A binder at this site has to cover exposed hydrophobic side chains while also satisfying the charged and polar groups scattered among them, nearly all on loops. The target is a pentapeptide repeat-containing protein from Cyanobacteriota, and the binder is an 80-residue minibinder. All structures and binding outcomes here are computed estimates, not measurements.

Target sequence: MVSKEQVGIDFLQSSRPQRQQILWQLGISRFDFLLAIPNHLDNIACVSDFLNHPHQVKFPRLVGANLANMNLQGVNLIRGDLSGANLQNTCFINADLLFANFSHADLRGANLTGATLNETIWNNALVDGCQFGNGSGLTADQFHELSQRGAVFWLKDGTDI

Starting binder: MSEREKVEEVIDEAVWQLMEELEEQAKKRGKTKKDYRVLSADLEREGNVIRIKFVVRERADEPKGSPKAYMILEKEMKIR

In the starting model, the binder's first helix lays I11, V15, W16 and M19 over a patch that includes target F59, I78 and F99, while its acidic residues pair with target K58 and R79. The binder's first strand runs past target D96, L98 and N118. Each candidate makes replacements in the best design so far.

## Candidate 1: D12H+E13Y

Once D12H+E13Y is introduced, predicted binding becomes much weaker. Binder D12 rests against target F59 and forms a salt bridge with target R79, while binder E13 pairs with target K58. The candidate has no reliable pose. Losing both negative charges is a plausible cause, but neither replacement can be blamed alone.

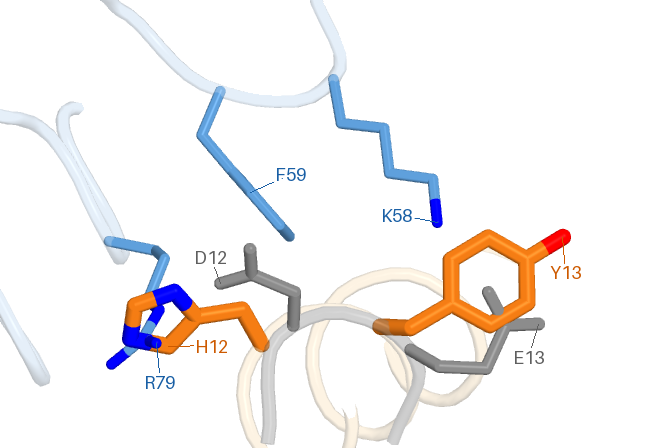
D12H+E13Y laid onto the earlier design's pose, with old side chains gray, new ones orange and target K58, F59 and R79 blue. Only one of the repeated predictions is pictured each time, with dashes for its possible hydrogen bonds; the description keeps to bonds found in a majority of the models.

## Candidate 2: R37N

For R37N, the computed verdict is unfavorable. Binder R37 lies against target N94, forms a salt bridge with target D96 and hydrogen-bonds to the backbone of target G114. Asparagine is short and neutral, so it probably cannot do the same, though its pose is too uncertain to tell.

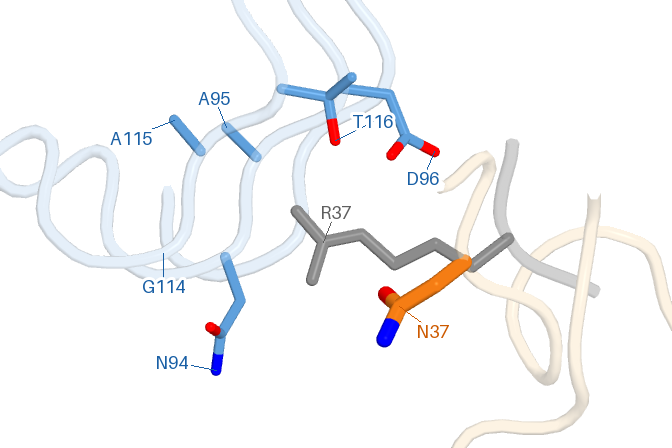
R37N beside target N94, A95, D96 and G114.

## Candidate 3: R37Y

If R37Y is made, binding is expected to be far poorer. Tyrosine has more reach than asparagine but likewise offers target D96 no positive charge. With no dependable pose, the need for a cation here remains an inference.

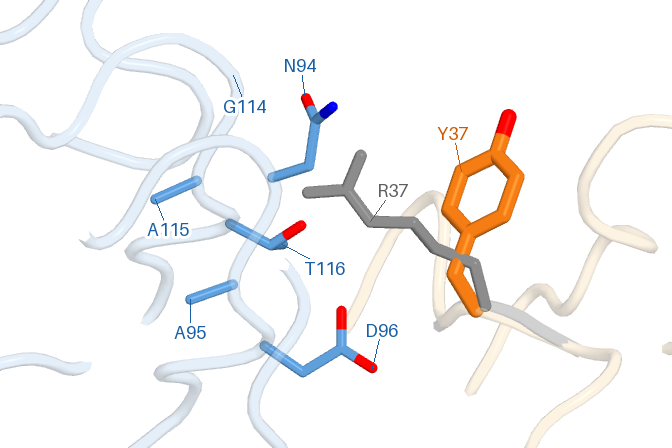
R37Y laid onto the earlier design's pose, near target N94, D96 and G114.

## Candidate 4: K33E

The K33E change seems to help predicted binding, and it is carried forward. Neither side chain at this loop position keeps contact with the target. Elsewhere, binder R37 gains a hydrogen bond to the backbone of target N94, and binder V38 gains packing against target I78 and a backbone hydrogen bond to target D96. The effect may be indirect; the contacts do not show how it arises.

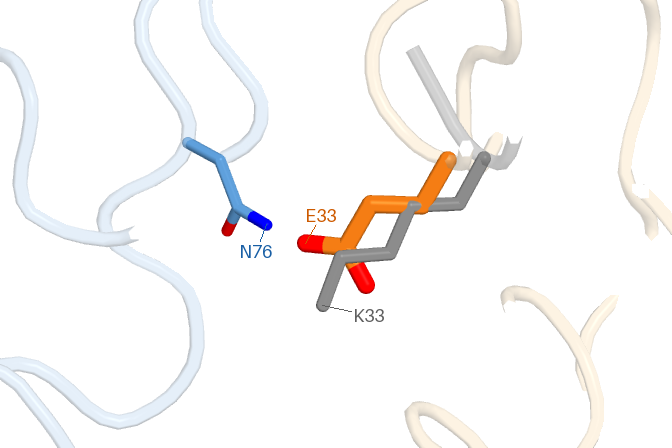
K33E with target N76.

## Candidate 5: A41E

Modelled affinity after A41E stands far below that of the best design so far. This strand position keeps its backbone hydrogen bond to target N118, but the glutamate now presses against target L98, F99, N118 and E119. Binder R37 also loses hydrogen bonds to the target backbone at N94 and A95, although others form nearby. Added bulk is a likely problem, compounded by the like charge of target E119.

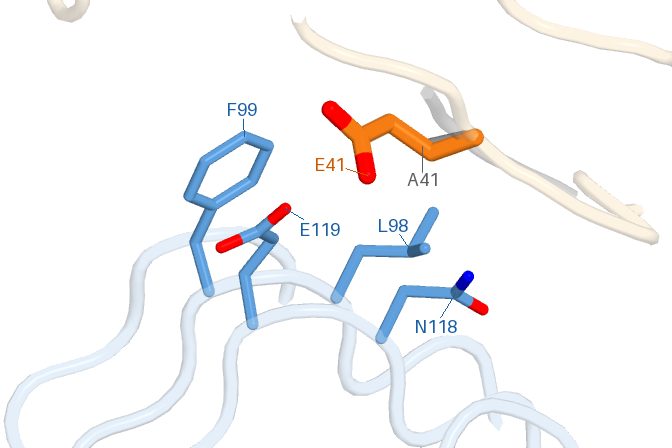
A41E among target L98, F99, N118 and E119.

## Candidate 6: E8W

With E8W in place, the design becomes a much weaker binder in the prediction. Binder E8, on the first helix, holds target R79 through a salt bridge and a backbone hydrogen bond. The candidate cannot be placed with confidence, but a bulky neutral ring presumably makes a poor substitute for that carboxylate.

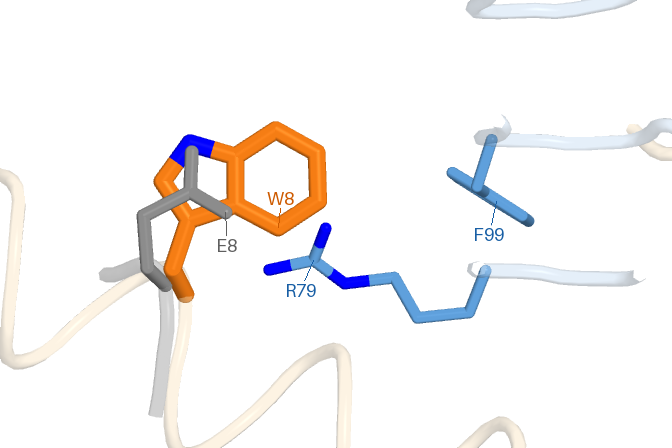
E8W near target R79 and F99.

## Candidate 7: V38L

The computed verdict on V38L is strongly unfavorable. Leucine still touches target I78 and L98 and keeps the backbone hydrogen bond to target T116, but loses the one to target D96. Binder R37 also loses its salt bridge to D96, and hydrogen bonds to the target backbone at A95 and G74 disappear. The longer side chain may displace the strand, a conformation that beta-branched valine suits well.

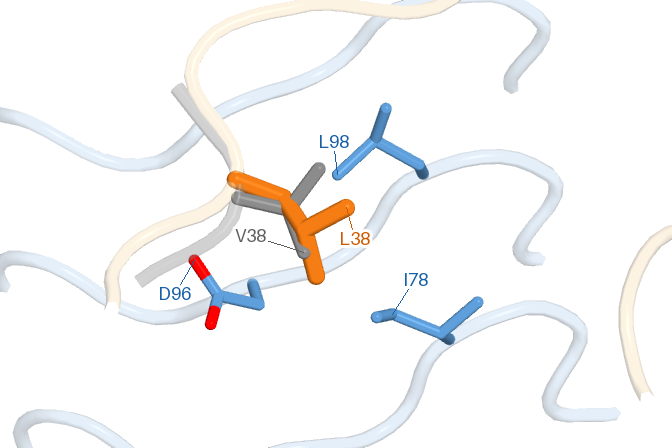
V38L with target I78, D96 and L98.

## Candidate 8: D12R

If D12R is made, binding is predicted to be much poorer. The aspartate that paired with target R79 becomes a positive residue, and no trustworthy pose emerges. Loss of that salt bridge would fit both this result and D12H+E13Y, with repulsion a possible extra cost here.

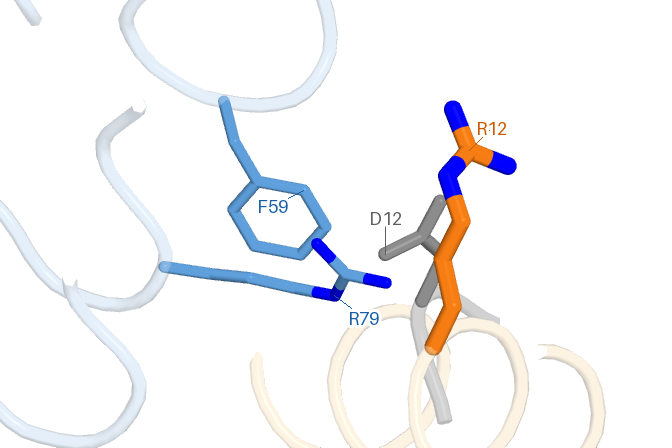
D12R beside target F59 and R79.

## Candidate 9: V15I+R37K

The V15I+R37K change appears to help in the model, and both replacements are kept. On the helix, I15 retains valine's contacts with target F59 and F99 and also reaches target R79. On the strand, K37 preserves the salt bridge to target D96 and the hydrogen bonds to the target backbone at N94, A95 and G114, trading packing against N94 for a hydrogen bond to target T116. Binder V38 gains packing against target D96 and loses it against target I78. Lysine keeps the charge that asparagine and tyrosine lacked, but either replacement could account for the gain.

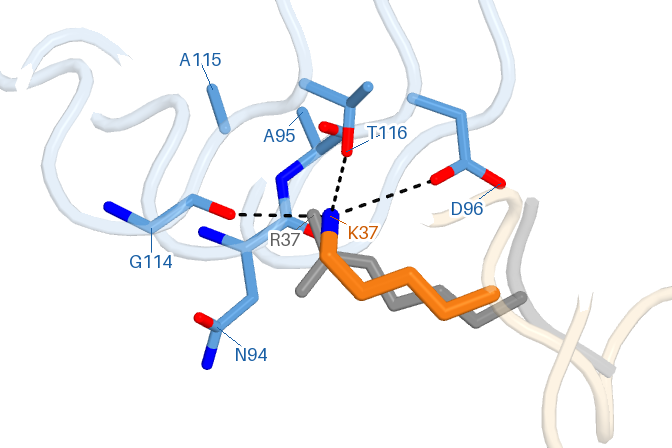
R37K with target N94, A95, D96, G114 and T116.

## Candidate 10: E8D+A41I

Predicted affinity after E8D+A41I falls far below that of the best design so far. Beforehand, binder E8 pairs with target R79, while binder A41 touches target F99 and hydrogen-bonds through its backbone to target N118. Aspartate may be too short, or isoleucine too large; the new pose is uncertain and the effects cannot be separated.

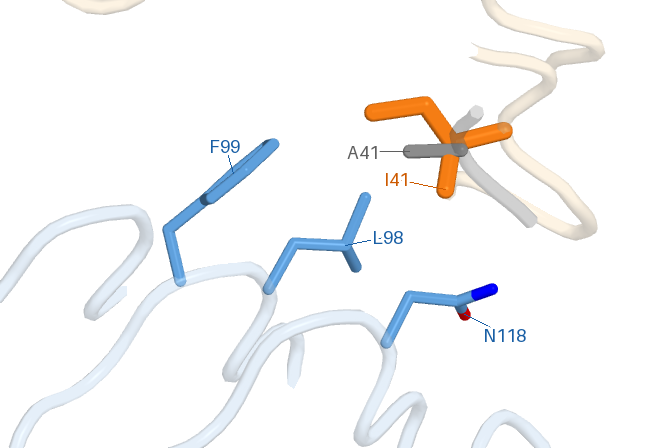
A41I near target L98, F99 and N118.

## Candidate 11: E8I

Once E8I is introduced, modelled binding weakens. Isoleucine only grazes target R79, where glutamate made a salt bridge. Every replacement tried here is consistent with a need for both negative charge and reach.

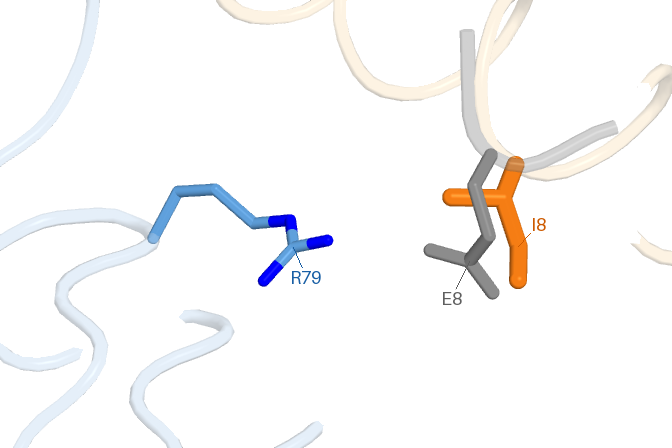
E8I beside target R79.

## Candidate 12: S40D

For S40D, the predicted verdict is favorable, and it joins the best design so far. Serine at this strand position only brushes target L98, T116 and N118. Aspartate forms a hydrogen bond with N118, and binder A41 settles against the same target residue. A carboxylate is a good acceptor for an amide, which may help anchor the strand.

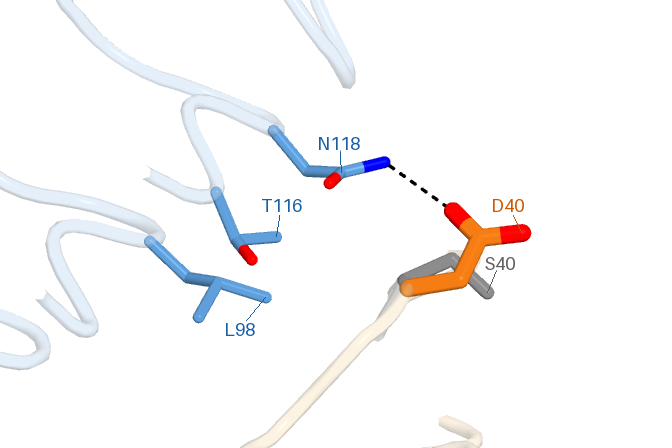
S40D with target L98, T116 and N118.

## Candidate 13: M77K

If M77K is made, binding is expected to be comparable, and the replacement is not kept. Neither methionine nor lysine makes lasting contact with the target from this position on the third strand.

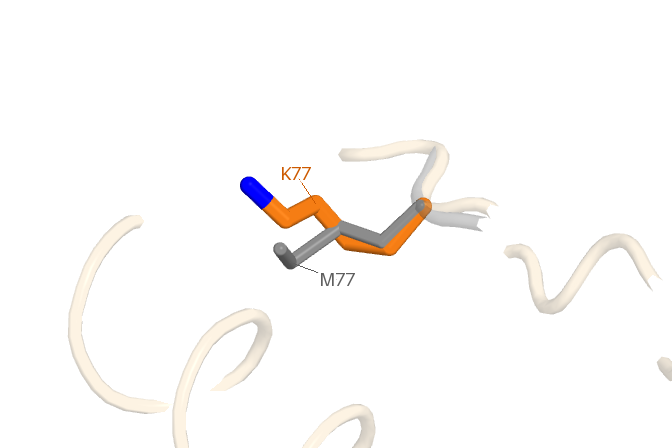
M77K, with no target residue close enough to draw.

## Candidate 14: A41V

The A41V change seems to hurt predicted binding badly. Valine keeps alanine's contacts with target N118 and adds packing against target L98 and F99. However, binder I11 loses contact with target R79, and binder I52 with target F99. As with glutamate and possibly isoleucine, extra bulk here may disturb the fit elsewhere.

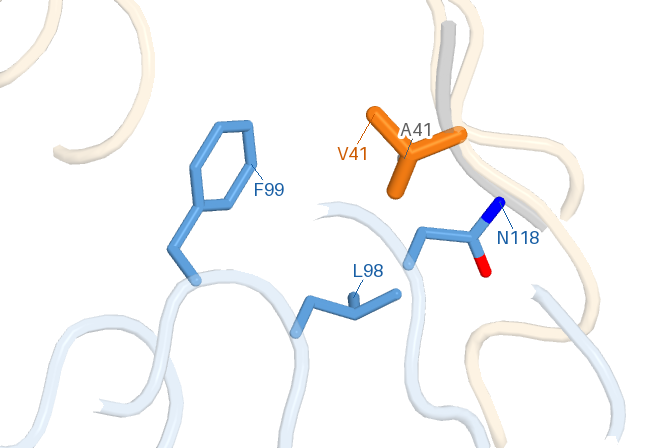
A41V among target L98, F99 and N118.

## Candidate 15: E44T

Computed affinity after E44T stands about level with that of the best design so far, so glutamate stays. Although the position is on the first strand, neither side chain engages the target consistently.

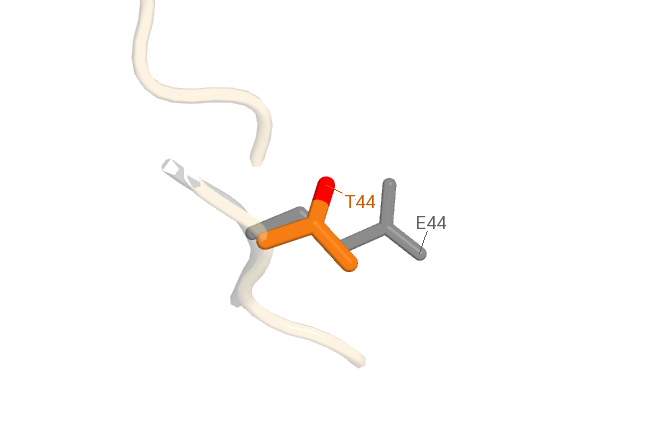
E44T, with no target residue within drawing range.

## What this target wants

The best design overall is candidate 12, which carries V15I+K33E+R37K+S40D and is predicted to bind far better than the start, with a confidently modelled interface.

Final binder: MSEREKVEEVIDEAIWQLMEELEEQAKKRGKTEKDYKVLDADLEREGNVIRIKFVVRERADEPKGSPKAYMILEKEMKIR

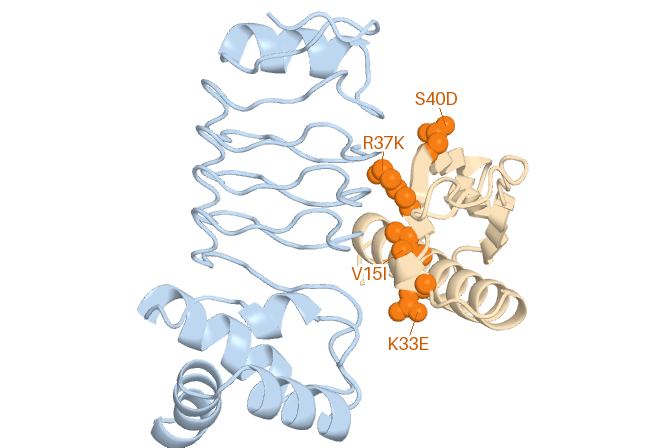
The final complex, with the target pale blue, the binder pale orange and side chains that differ from the start as orange spheres.

On the binder's helix, the predictions favor acids facing the target's basic residues: E8 and D12 for target R79, and E13, never tested alone, for target K58. Beside them, binder I11, I15, W16 and M19, helped by L43 and I52 from the strands, cover target F59, I78 and F99.

On the first strand, they favor a long cation at position 37 for target D96 and the nearby backbone, valine at 38, a hydrogen-bond acceptor such as aspartate at 40 for target N118, and a small alanine at 41. In the loops, binder K34 and R59 pair with target D32 and D96 respectively, and glutamate is preferred to lysine at 33 for unclear reasons.

The predictions argue against removing or reversing the charges that meet target R79 and D96, and against enlarging binder positions 38 or 41, where a bigger side chain can cost contacts elsewhere.